# Designing a minibinder for a Sphingobacteriaceae acyltransferase

The target is an acyltransferase from Sphingobacteriaceae.

Target sequence: MYRYIKNTLRKLLSTKAYRLFPKSDSINIAPTLIMGKNVNINVAYPDVNINIGNNVIFKEFCSVLVFSKAKLTIGNNIFFNNYCSINCLDQITIGDNTIIGESVKMYDHNHAYEKSPIVKTHPSEYTLGAINIGKDCWIGSNVTILKGVTIGDNVIIGANCLIYKSIPSNSIVKALASVEINTF

Starting binder: SMSMMQVYLNFFRAFAKTEAGKELVAVIKKYSDKSNKKIYEEAMKFLKSSQSENAQALANIFEDIMKDDDDKEDDYKLIVEVLNLIVELHDQ

The two are predicted to dock like this:
């Protein structure tokens, strides 16, 4: 890790690479960011707003997509386990000290469609709704968070939950269904 | 895809415009005729005493550079080169 920091800084200094990167006052990412293998943060310019605080970790195979005119705000001391997906078309905010399990998905949008006897989709049109996740949360593995959801502070979400309604602070959310197996 | 080089550059540009960044620049200019080690020591003294979260983040980067014990003089030189970049970005 420390050898990679030195090599990255030497490359920046020696190539005068700042002529090659677009100037953007709206992208503020703390240099303590750790990106594991196969982590991608893809930005669809122009007019994005990205703020990532201190001590944020993306483990492996995480995908972050920030669309033009979207706003992504990630606080301090946040951990994303493997295979998380953040597709930000509108606004996603995550508060401090939140732990996010494997394969958590956040979609602040949905494809637009027409109500008719046969469902028709408009693949280039979206319905949007901001996602807000408070501080001190623990989001279990395989949780999907849909557009327009606000999750308060100090919330625990069990694995495999689909979150389509806002959750007040100081809550524990569990999936409704379980399997009971009785062998002879 | 965004690289860590872009992350560092954007951070240095933003930090150079802050009050803490301006104060750090003043420290670097004050000790500009001293050794790389002395410049590092005075810069770290300022950064660790600052109330700015961004100053603390910069101090952490420099501490991480110094944790690789292979060649401290080369590490001081690298850190001073980064500090000089911040001065350049401030002066633009």
């Amino acid at each position: 890790m420390y050898r990679y920091i030195k090599n990255t800084l030497r490359k920046l200094l020696s190539t005068k690479a700042y002529r090659l990167f677009p100037k953007s006052d709206s992208i503020n990412i703390a240099p303590t960011l750790i990106m594991g293998k196969n982590v991608n943060i893809n930005v669809a310019y122009p007019d994005v707003n990205i703020n990532i605080g201190n001590n944020v970790i993306f483990k492996e195979f995480c995908s972050v997509l920030v669309f033009s005119k979207a706003k992504l705000t990630i606080g301090n001391n946040i951990f994303f386990n493997n295979y998380c997906s953040i597709n930000c078309l509108d606004q996603i905010t995550i508060g401090d000290n939140t732990i996010i399990g494997e394969s958590v998905k956040m979609y602040d949008h949905n494809h637009a469609y027409e109500k008719s006897p046969i469902v028709k989709t408009h693949p280039s049109e979206y319905t949007l709704g901001a996602i807000n996740i408070g501080k001190d949360c623990w989001i279990g593995s395989n949780v999907t968070i849909l557009k327009g959801v606000t999750i308060g502070d100090n919330v625990i979400i069990g694995a495999n939950c689909l979150i389509y309604k806002s959750i007040p602070s100081n809550s524990i959310v569990k999936a409704l269904a379980s399997v009971e197996i009785n062998t002879f | 895809s965004m690289s860590m080089m872009q992350v560092y550059l954007n951070f240095f540009r933003a930090f150079a415009k802050t009050e803490a960044g301006k104060e750090l620049v003043a420290v670097i200019k004050k000790y500009s005729d001293k050794s790389n080690k002395k410049i590092y020591e005075e810069a770290m003294k300022f950064l660790k005493s600052s109330q700015s979260e961004n100053a603390q983040a910069l101090a952490n980067i420099f501490e991480d550079i110094m944790k690789d014990d292979d060649d401290k003089e080369d590490d001081y030189k690298l850190i001073v080169e980064v500090l000089n970049l911040i001065v350049e970005l401030h002066d633009q």

All structures and binding effects described here are computed predictions, not experimental measurements.

## M2I + H90Y + Q92E

What does M2I + H90Y + Q92E do to the starting binder?

It is expected to help, and becomes the running best. The starting binder cannot be placed reliably on the target. Now its I2 lies against target I29 and I41 and pairs with the I41 backbone, while its E92 forms a salt bridge with target K23. Binder Y90 finds no consistent partner. The two ends plausibly act as anchors, though no replacement is tested alone.

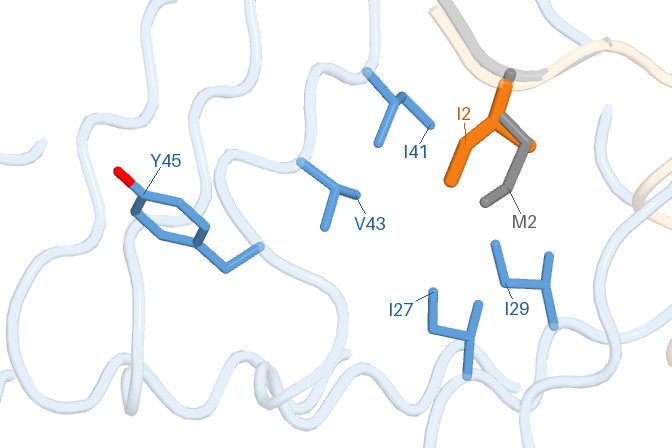
M2I beside target I29, I41 and V43, with the old side chain gray, the new one orange and target residues blue. The close-ups each come from a single predicted structure, whose polar contacts are dashed; the text counts only contacts that most of the models share.

## Y8M

How does Y8M, in the binder's first helix, compare?

This replacement is expected to hurt. Binder Y8 rests against target T8, L9 and P31; with methionine, the binder's position becomes uncertain. A flexible chain probably cannot substitute for the broad ring.

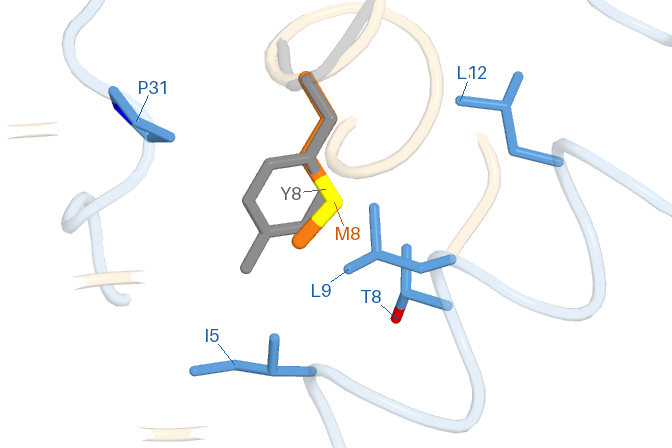
Y8M overlaid on the earlier pose, near target T8, L9 and P31.

## F12I

What about F12I, one helical turn along?

It too is expected to hurt. Binder F12 touches target L9, and the isoleucine candidate has no dependable placement. The shorter, branched side chain may cover that leucine poorly.

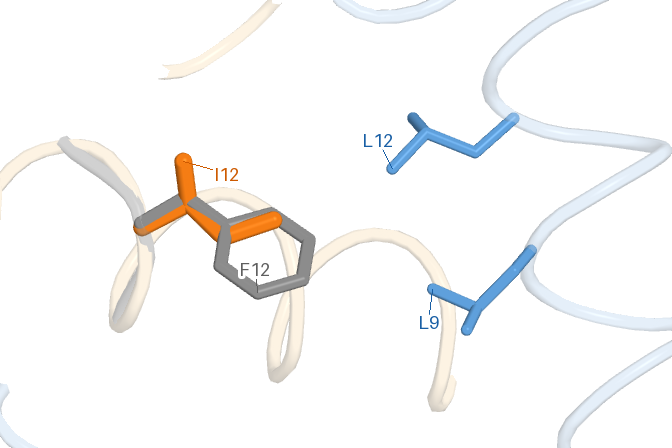
F12I overlaid on the earlier pose, near target L9 and L12.

## Q6L

What follows from making the first helix more hydrophobic with Q6L?

Little difference is expected, and the running best keeps Q6. Both side chains lie against target F21, suggesting that this contact does not need a fully nonpolar partner.

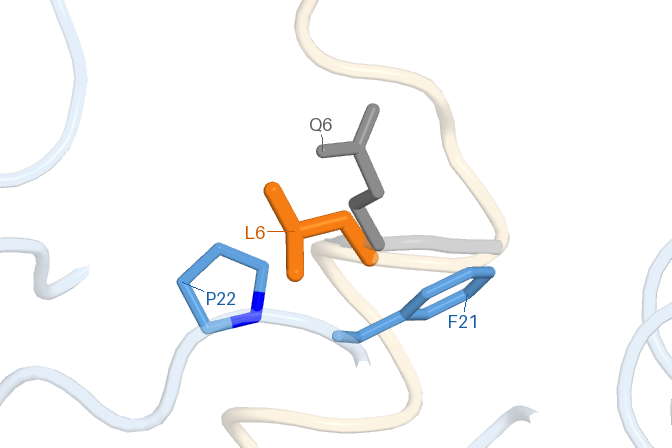
Q6L next to target F21 and P22.

## L9A

How does the binder respond to L9A?

Alanine is expected to help greatly and joins the running best. It touches target L12, Y18 and F21, just as leucine does, so the contacts alone do not explain the gain. Perhaps a methyl group lets the helix settle into a hydrophobic patch that leucine crowds.

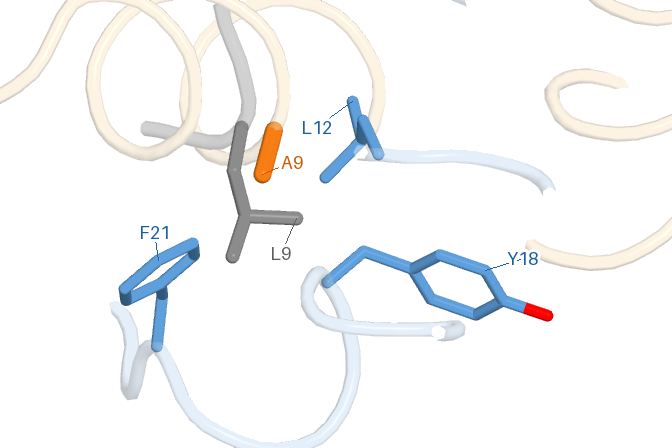
L9A among target L12, Y18 and F21.

## Y8R

What happens with Y8R?

The replacement is expected to hurt badly. Arginine keeps the contact with target P31 but loses T8 and L9. As with methionine, a ring gives way to a flexible chain, this time bringing charge to a largely nonpolar surface.

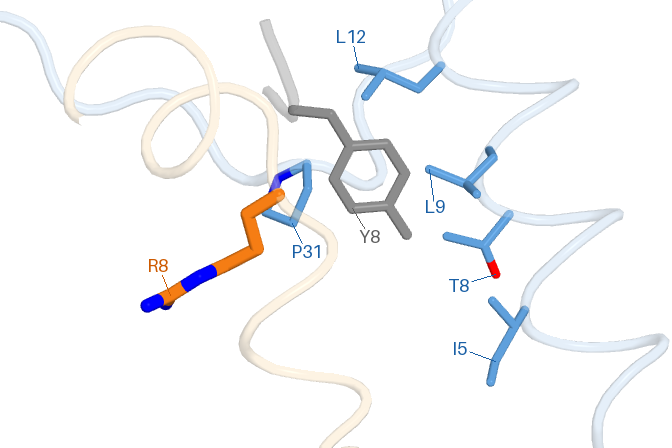
Y8R near target T8, L9 and P31.

## A9S + F11L + I65V

How does A9S + F11L + I65V fare?

This candidate is expected to hurt severely, and its docking becomes uncertain. Serine adds polarity where binder A9 meets target L12, Y18 and F21. Leucine removes a ring from target P31, and valine shortens a fourth-helix side chain touching target K6. Any of these could contribute.

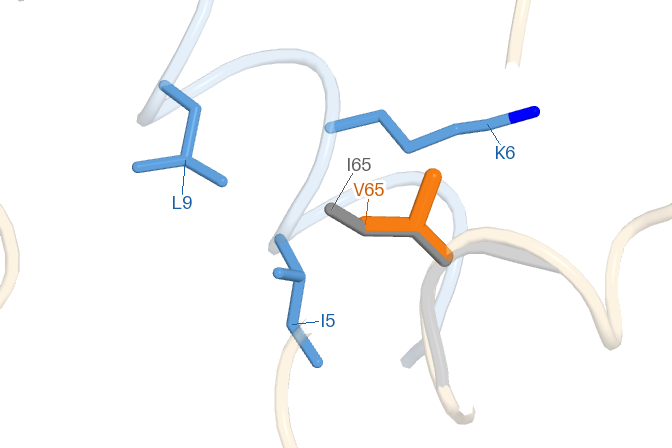
I65V overlaid on the earlier pose, near target I5, K6 and L9.

## A9R + F11I + D75E

What is the effect of A9R + F11I + D75E?

Together they are expected to hurt greatly, leaving no trustworthy arrangement. A large, charged arginine seems ill suited to binder A9's hydrophobic site. However, target P31 also loses the neighboring F11 ring, and the aspartate paired with target K6 is lengthened, so the cause remains open.

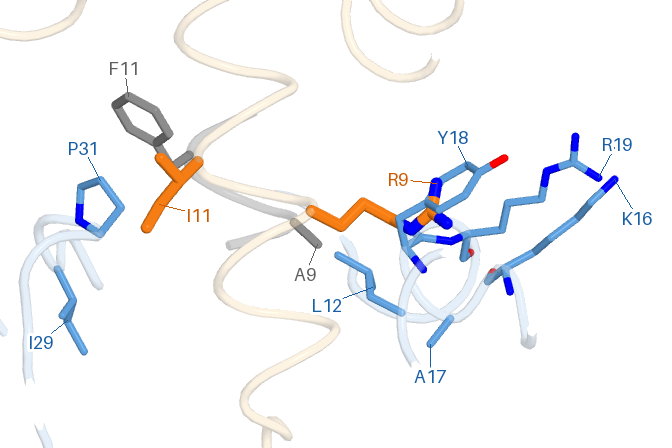
A9R and F11I overlaid on the earlier pose, near target L12, Y18 and P31.

## A57L + D74S

What does A57L + D74S, in the fourth and fifth helices, bring?

The pair is expected to help, and both enter the running best. Binder L57 keeps alanine's contact with target P31 and also reaches N54. Binder S74 only grazes target R10, giving up a salt bridge. Elsewhere, binder S1 gains a hydrogen bond to the target's I41 backbone, and binder Q6 gains one to Y45. Leucine's reach may matter, but its share is not isolated.

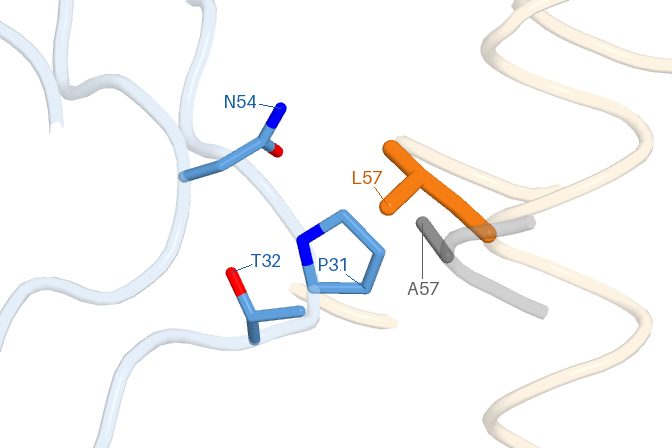
A57L beside target P31, T32 and N54.

## A9V + I61Y + D68Y

Where does A9V + I61Y + D68Y leave the binder?

These replacements are expected to hurt. Binder V9 keeps alanine's neighbors, and Y61 adds target L9 to I5 and P31. Binder Y68 touches target R3 but gives up aspartate's salt bridge with K6. Binder I2 also leaves target I29, and R13 loses its hydrogen bond to the target's Y18 backbone. The added bulk may shift the binder off these holds.

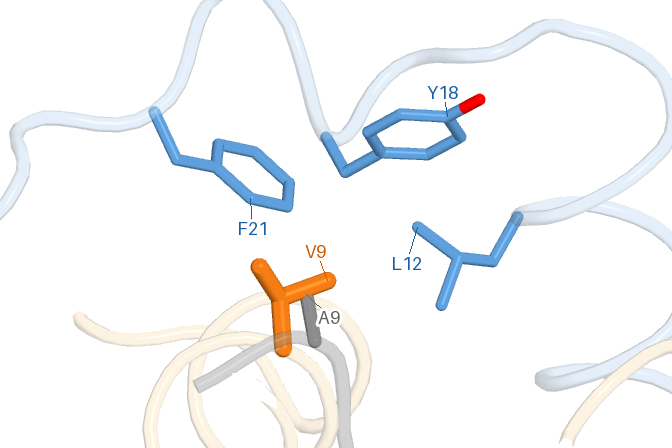
A9V among target L12, Y18 and F21.

## S3F + F12Y

What comes of S3F + F12Y?

Expect this pair to hurt substantially. Binder F3 reaches target I29, M35 and I41, whereas serine only brushes F21 and M35. Binder Y12 still meets target L9. Yet binder S1 and I2 lose their hydrogen bonds to target I41, and I2 leaves I29. The ring at position 3 may displace this anchor, though the tyrosine could also contribute.

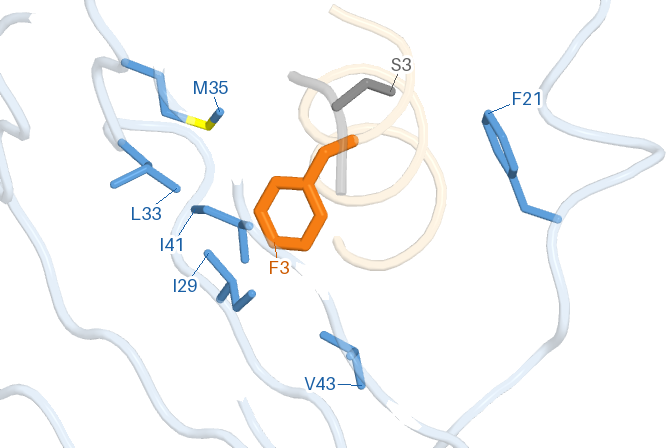
S3F near target I29, M35 and I41.

## R13K

How does R13K, which preserves the charge, compare?

Lysine is expected to hurt. Binder R13 hydrogen-bonds to the target's Y18 backbone and lies against K23 despite their like charges; lysine holds no lasting contact. Binder E88 also stops resting on target Y18, and the salt bridge from E92 to target K23 disappears. Arginine's reach and hydrogen-bonding geometry probably matter more than its charge.

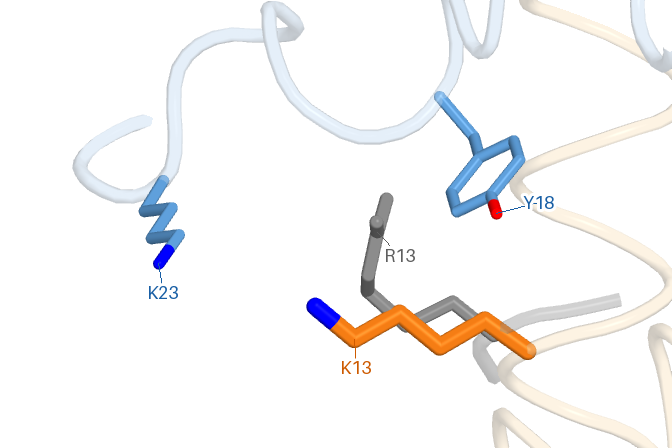
R13K near target Y18 and K23.

## M5E + L57E

What results from M5E + L57E?

The two glutamates are expected to hurt sharply, and the binder can no longer be reliably positioned. Binder M5 sits among target T8, K11, L12 and F21, while L57 meets P31 and N54. Charge at either partly nonpolar site probably carries a cost for shedding water.

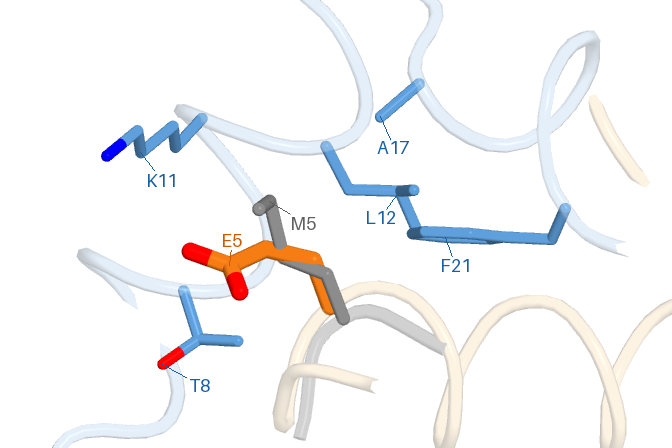
M5E overlaid on the earlier pose, near target T8, K11, L12 and F21.

## I2F + M5D + A9V

How does I2F + M5D + A9V perform?

This combination is expected to hurt a great deal. Binder F2 keeps its backbone pairing and adds target I27, while V9 retains alanine's partners. Binder D5 stays against target L12 and F21 but loses T8 and K11. The hydrogen bonds from binder Q6 and R13 to target Y45 and Y18 also vanish. A short acid beside hydrophobic residues is a plausible, unproven cause.

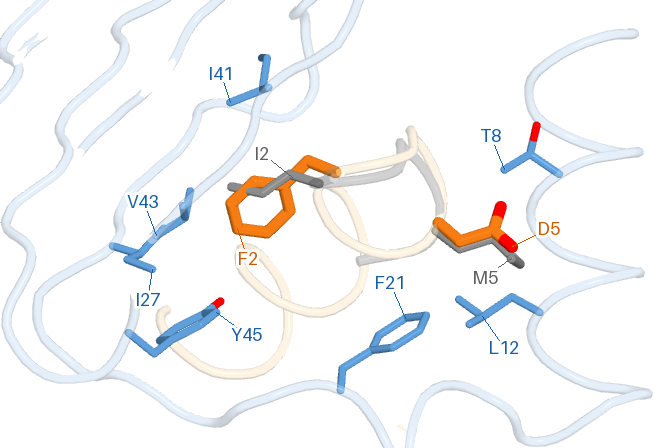
I2F and M5D near target L12, F21, I27 and I41.

## M4Q + F11W + D64I

What does M4Q + F11W + D64I change?

On balance, it is expected to hurt. Binder M4 lies against target L33 and M35; glutamine keeps M35, touches T8, and hydrogen-bonds to Y4 and the L33 backbone. Binder W11 stays on target P31. Binder I64 touches target Y2 in place of a salt bridge with R3, and binder I65 leaves target L9. The new hydrogen bonds apparently do not repay the losses.

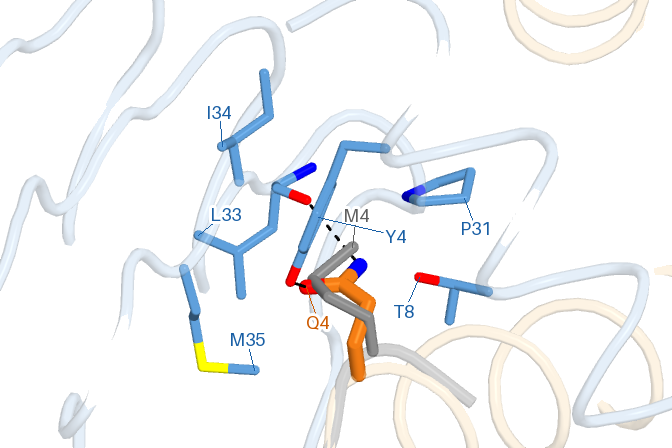
M4Q near target Y4, T8, L33 and M35.

## What this target wants from a binder

The best design carries M2I + L9A + A57L + D74S + H90Y + Q92E. It is predicted to be far better than the start, with a confidently modelled interface.

Final binder: SISMMQVYANFFRAFAKTEAGKELVAVIKKYSDKSNKKIYEEAMKFLKSSQSENAQLLANIFEDIMKDDDDKESDYKLIVEVLNLIVELYDE

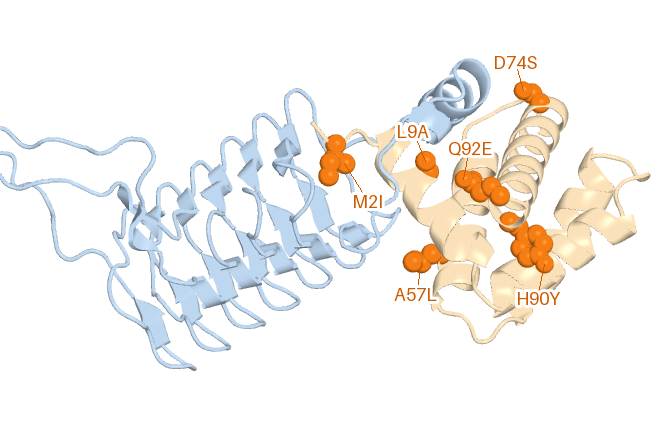
The final complex, with the target pale blue, the binder pale orange and side chains differing from the start as orange spheres.

The predictions favor a largely hydrophobic first helix. Single replacements support small alanine at binder position 9, facing target L12, Y18 and F21; aromatic Y8 and F12 against target L9; and R13 reaching the target's Y18 backbone. Position 6 accepts glutamine or leucine.

Combined replacements suggest, less firmly, keeping binder S1 and I2 bonded to target I41, M5 against target L12 and F21, and F11 and L57 on target P31. Around this core, binder D64 pairs with target R3; D68, D69 and D75 with K6; E88 with R19; and E92 with K23.

The predictions disfavor leucine at binder position 9, losing the rings at 8 or 12, and lysine at 13. Acid at 5 and bulk at 3 appear risky too, and extra contacts do not by themselves improve predicted binding.